Improving a minibinder against a bacterial nucleotidyltransferase domain-containing protein

The target was a bacterial nucleotidyltransferase domain-containing protein: MLNTDIAREIIESMSHPPKPLKFILFGSYAYGQPHNDSDIDLLVVLDKSGKSIDYRSLIKNRQEISDRLFSLKKKYSIDLIVYTKEEWEELKSYGTSFILEIEEKGEHLI

The starting design was a 75-residue minibinder: NLEEILENFEPFDVELMDKLLKEVPKDSDDRKAFEELLDELKKVLKSKGYSKNRIRIAIHEVEVAYMYFLRKAQQ

Predicted starting complex, target first:
Amino acid sequence: MLNTDIAREIIESMSHPPKPLKFILFGSYAYGQPHNDSDIDLLVVLDKSGKSIDYRSLIKNRQEISDRLFSLKKKYSIDLIVYTKEEWEELKSYGTSFILEIEEKGEHLI
Amino acid sequence: NLEEILENFEPFDVELMDKLLKEVPKDSDDRKAFEELLDELKKVLKSKGYSKNRIRIAIHEVEVAYMYFLRKAQQ
């Protein structure tokens, strides 16, 4: 397996259970002109029911995913946002340009 | 105060997020005040040298935190 592809490394780091429902690469690596110092911008949708009860709980979900990306974070600066399935559907229904751009232009890795 | 909170703001800092959201009035005009706060935050983050992408993420996160803050206030 080739491991020089950032997308492949992301998929491999998340290949064990519990598996997220979606990984969406956005920003310069998906629709910009990345360079060596560019951040990897990653949105993760969890296979987890419900919505976070507050912002603190949402950050806890993010930290759990961040911990799984430990090896990648040694090589790259990663901007990570993490939502449950219901939170992601809610954000898409609001239809902000930020969320719609990620959904429509992002590189859906799974 | 608001100026100090914005000048020290860091994305994903829950305590700073809580302080920021307390500065937004909770009446019927809160949306305009919130939008003005977001515009000011964009300016501050830009002056600190954050990338366009990082600023977009930070602004989005403040919007999400505000949404949760309003829901909690309704309970």

Every structure and outcome here came from prediction rather than measurement.

For the binder carrying R54V/R71I, the predicted association with the target was strongly disfavored relative to the starting design, which remained the incumbent. In the binder's fourth helix, R54 had formed salt bridges with target D39 and D79, and R71 had paired with target E90, close to the like charge of target K51. The mutant could not be placed reliably, perhaps because hydrocarbon side chains could not replace those charge pairs.

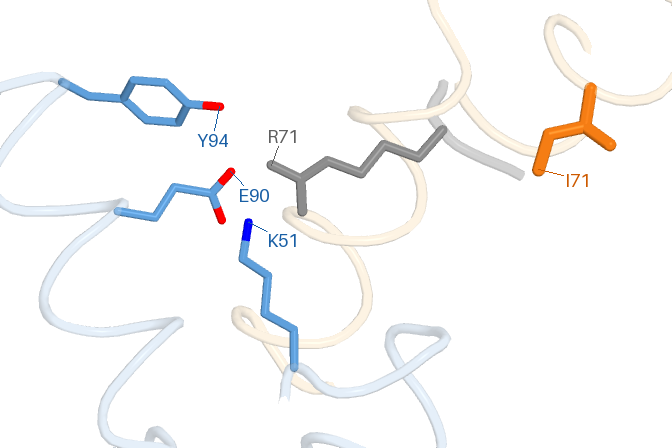
R71I overlaid on the earlier pose, with the old side chain gray, the new one orange, and target K51, E90 and Y94 blue. Here and below, any dashes link polar atoms that lie close in one sampled model; the text counts only contacts that most of the models share.

Given M17Y/R54K/R56N, the mutant was expected to roughly equal the incumbent in binding, and it was not kept. Binder Y17, in the second helix, lay against target Y55 as methionine had. In the fourth helix, K54 preserved the salt bridges to target D39 and D79, while N56 stayed against target F98 but lost the pairing with target E101.

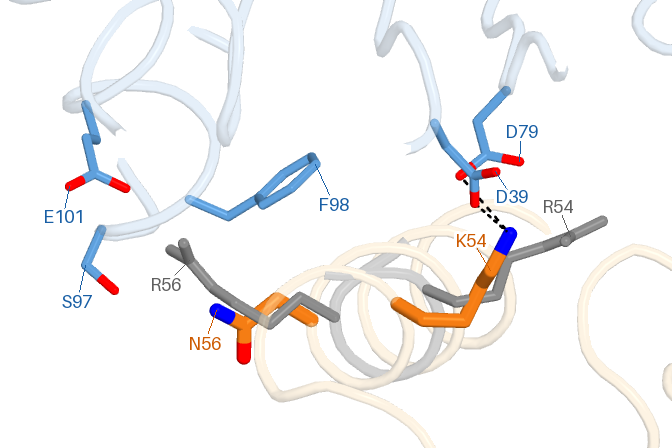
R54K and R56N beside target D39, D79, F98 and E101.

In a word, the prediction for F12Y/N53H was better, and this mutant became the incumbent. Binder loop residue F12 had rested on target R62; tyrosine kept that contact, reached target I59 and hydrogen-bonded to target D79. In the fourth helix, H53 retained asparagine's hydrogen bond to target D41 and added packing against target F26 and D41. Either mutation could have supplied the gain.

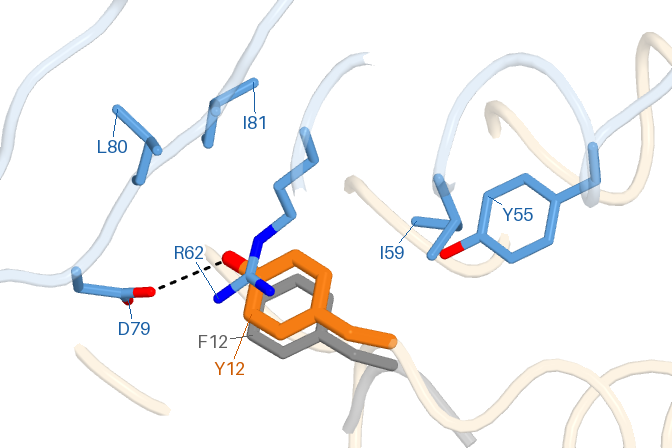
F12Y beside target I59, R62 and D79.

Applied to the incumbent, V14W/V64M strongly disfavored predicted binding. In the binder's second helix, W14 touched target Y55 and R56, where valine had touched R56 and I59. In the fourth helix, V64 had only grazed target L58, Y83 and L91, whereas methionine pressed against these and target Y55. Binder Y68 meanwhile lost its packing on target S52, I53 and D54, suggesting that added bulk displaced useful contacts.

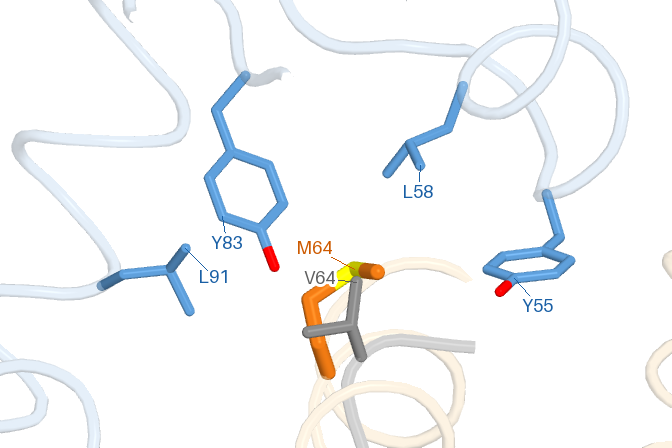
V64M among target Y55, L58, Y83 and L91.

With Y68H in the fourth helix, the modelled association was disfavored relative to the incumbent. Tyrosine had covered target S52, I53, D54 and L58 and hydrogen-bonded to target E87. Histidine touched only S52 and E87 of these, bonding to the S52 backbone. The smaller, more polar ring probably gave up valuable packing.

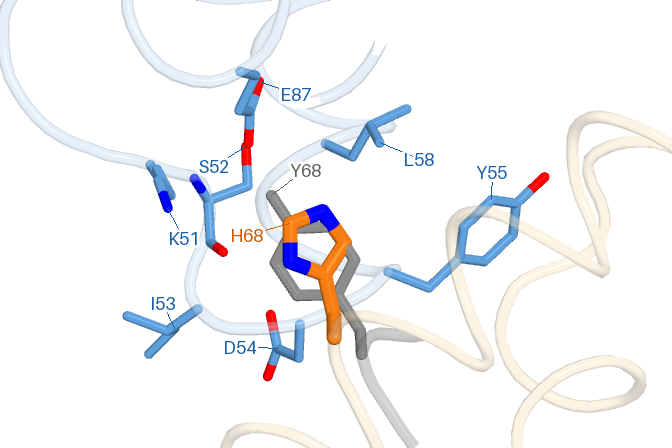
Y68H beside target S52, D54, L58 and E87.

Given R54Q/H60N/E61F, all in the fourth helix, the mutant was expected to fall far short of the incumbent. Binder Q54 lost arginine's salt bridges, and N60 gave up histidine's hydrogen bond to target Y83 and its packing on target F98 and I99. Binder F61 exchanged a hydrogen bond to target Y55 for packing on target I53, D54, Y55 and L58. The whole binder also sat differently, further obscuring each mutation's share.

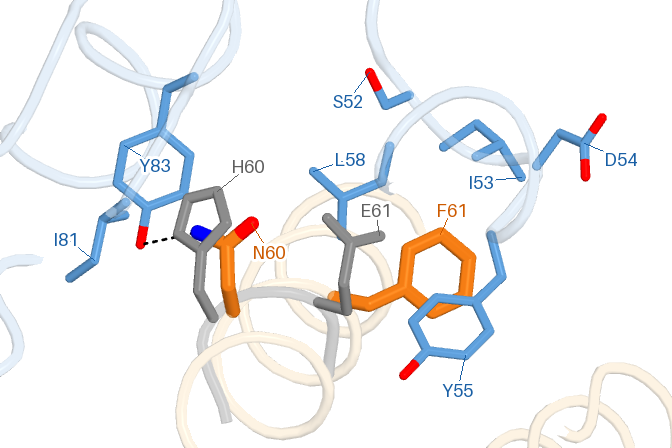
E61F and H60N near target Y55, L58, I81 and Y83, with the old binder overlaid on the new pose.

The computed verdict on M17D/R54M/A65I was far worse. Binder M17 and A65 had met target Y55 from the second and fourth helices, and the mutant had no dependable placement. Charge or bulk beside that ring might have been responsible, as might removing the charge of binder R54.

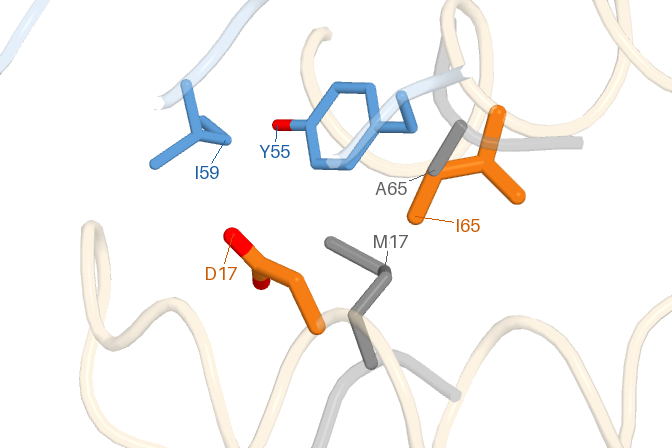
M17D and A65I near target Y55 and I59.

Introduced into the incumbent, H60V/E61Y heavily disfavored modelled binding. Binder V60 still touched target F98 but lost target I99 and the hydrogen bond to target Y83. Binder Y61 no longer bonded to target Y55, instead lying against target L58, R62 and I81 and bonding to the target V82 backbone. These new contacts apparently could not offset the losses, which included the bond from binder Y12 to target D79.

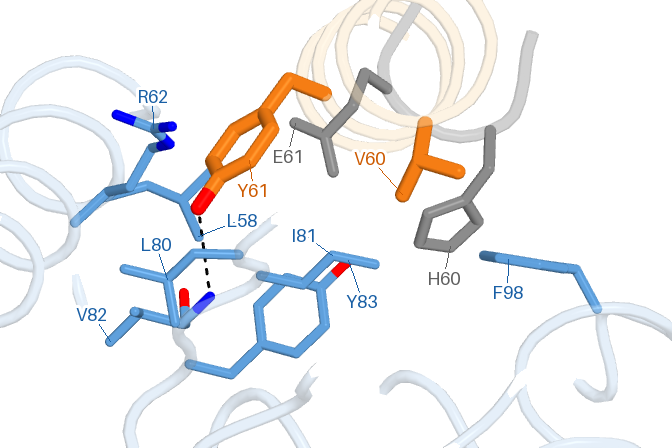
E61Y and H60V among target R62, I81, V82, Y83 and F98.

For the binder carrying E61Q, the predicted association was favored over the incumbent, and the mutation was carried forward. Glutamine kept the hydrogen bond to target Y55 and added one to target Y83. Elsewhere, the backbone of binder P11 bonded to target Y55, and binder R56 to target S97. A neutral amide of similar size plausibly suited these largely nonpolar surroundings, since a charge is costly to withdraw from water.

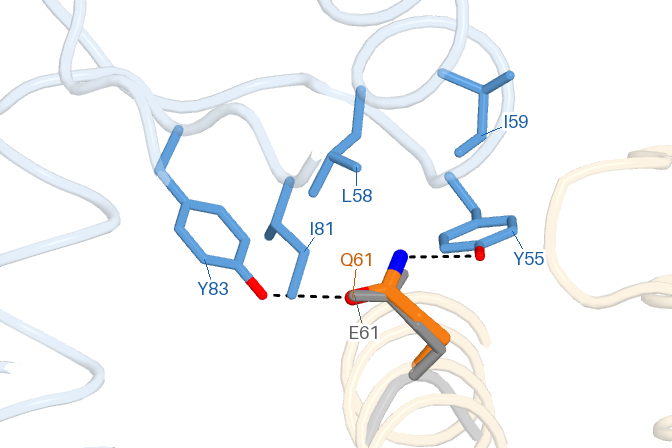
E61Q among target Y55, L58, I81 and Y83.

Given R54N/A65W/R71H, the mutant was expected to bind far less well than the new incumbent. Binder W65 added a hydrogen bond to target Y55, which alanine had simply touched. However, binder N54 lost the salt bridges to target D39, D41 and D79, and H71 lost both the pairing with target E90 and a hydrogen bond to target Y94. The missing charges were a likely cause.

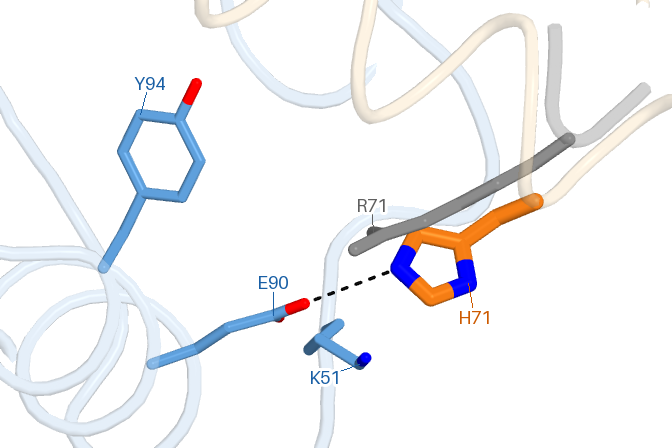
R71H near target K51, E90 and Y94.

Summed up in a word, the prediction for D18E was worse. Binder D18, in the second helix, had no lasting target contact in the incumbent, and the longer glutamate formed a salt bridge with target R56. Hydrogen bonds from binder Q61 to target Y55 and from binder R56 to target S97 disappeared, but other contacts formed, leaving no clear explanation.

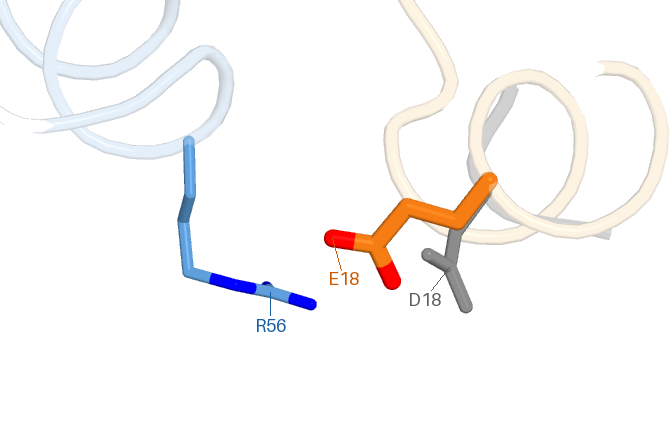
D18E beside target R56.

Applied alone, H60M strongly disfavored predicted binding. Methionine kept the packing on target F98 and I99 and touched target Y83, but without histidine's hydrogen bond to it. This suggested that hydrophobic contact was not enough here, and that the ring's polar bond or shape mattered.

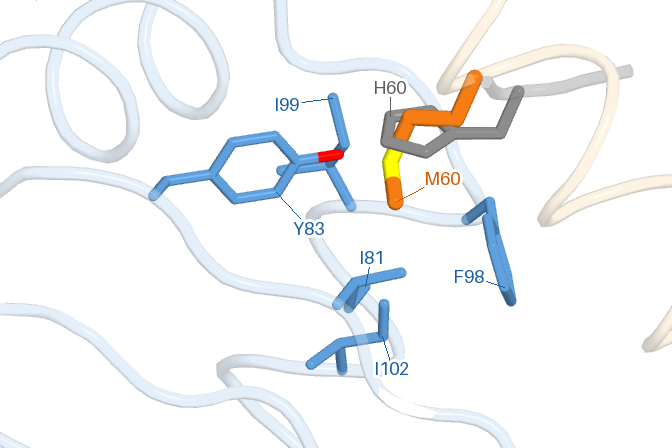
H60M among target Y83, F98 and I99.

For the binder carrying only R54K, the computed association was on par with the incumbent, which stayed in place. Arginine had bridged to target D39, D41 and D79, while lysine paired with D39 alone. A positive charge near this acidic cluster seemed to matter more than the exact pairings.

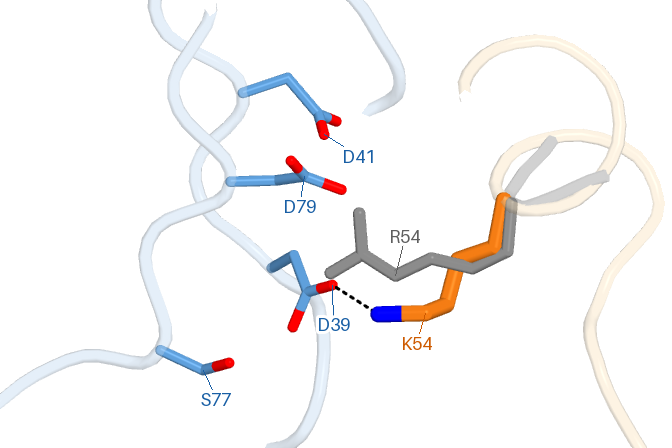
R54K beside target D39, D41 and D79.

With Y68N, the mutant was expected to trail the incumbent by a wide margin. The short amide merely brushed target S52 and L58, abandoning tyrosine's broad packing and its hydrogen bond to target E87. As with histidine, lost coverage of the target was the probable cost.

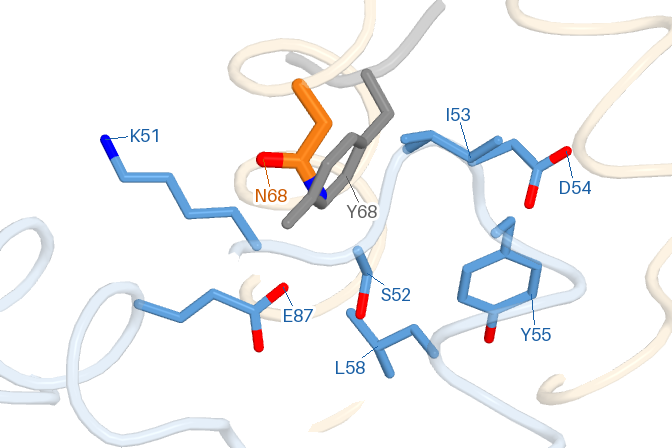
Y68N near target S52, D54, L58 and E87.

The one-word prediction for P11L/R54K/Y68L was better, and all three mutations entered the incumbent. In the binder's loop, L11 lost the backbone bond to target Y55 and scarcely reached target D79. Binder K54 paired with target D39 and D79, while L68 kept only target D54 and L58 from tyrosine's contacts. Binder Y12 regained target I59. R54K had been neutral alone, which pointed toward the leucines or the combination, but the contacts did not readily explain the gain.

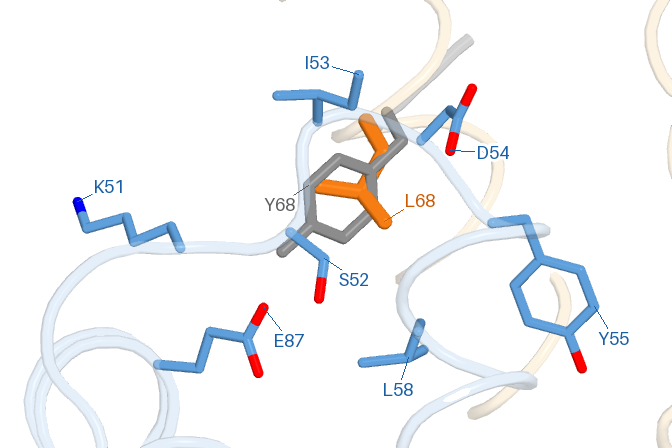
Y68L near target S52, D54, L58 and E87.

Applied to this incumbent, L68Q disfavored predicted binding and was dropped. Glutamine hydrogen-bonded to the backbone of target D54 and Y55 but lost leucine's packing on target L58. Bonds from binder Y12 to target D79 and from binder Q61 to target Y55 also vanished. Like histidine and asparagine, glutamine seemed a poor substitute for a hydrophobic surface against target L58.

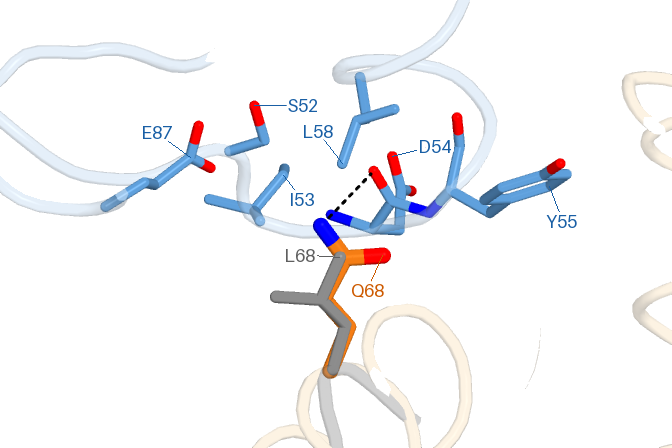
L68Q beside target D54, Y55 and L58.

The best design overall carried P11L/F12Y/N53H/R54K/E61Q/Y68L and was predicted to bind far better than the start, with a confidently modelled interface: NLEEILENFELYDVELMDKLLKEVPKDSDDRKAFEELLDELKKVLKSKGYSKHKIRIAIHQVEVAYMLFLRKAQQ

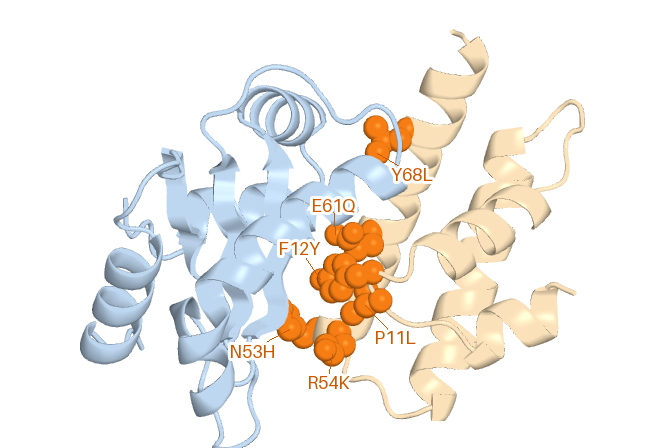
The final complex, with the target pale blue, the binder pale orange and the mutated side chains as orange spheres.

The predictions favored an interface carried mainly by the binder's fourth helix. That meant lysine or arginine at position 54 facing target D39 and D79, and histidine at 60 bonding to target Y83 while resting on target F98 and I99. It also meant glutamine at 61 bonding to target Y55, and leucine or tyrosine at 68 covering target L58. Binder Y12 and H53, favored as a pair, combined ring packing with hydrogen bonds to the target's acidic cluster. Binder R71 retained its salt bridge to target E90, although it was never tested alone.

The predictions argued against smaller polar residues at binder position 68 and against replacing binder H60. Combinations that removed the charge at 54, put an aromatic ring at 61, or enlarged 14 and 64 together also fared badly. Across these mutants, a new contact was often not worth the established ones it displaced.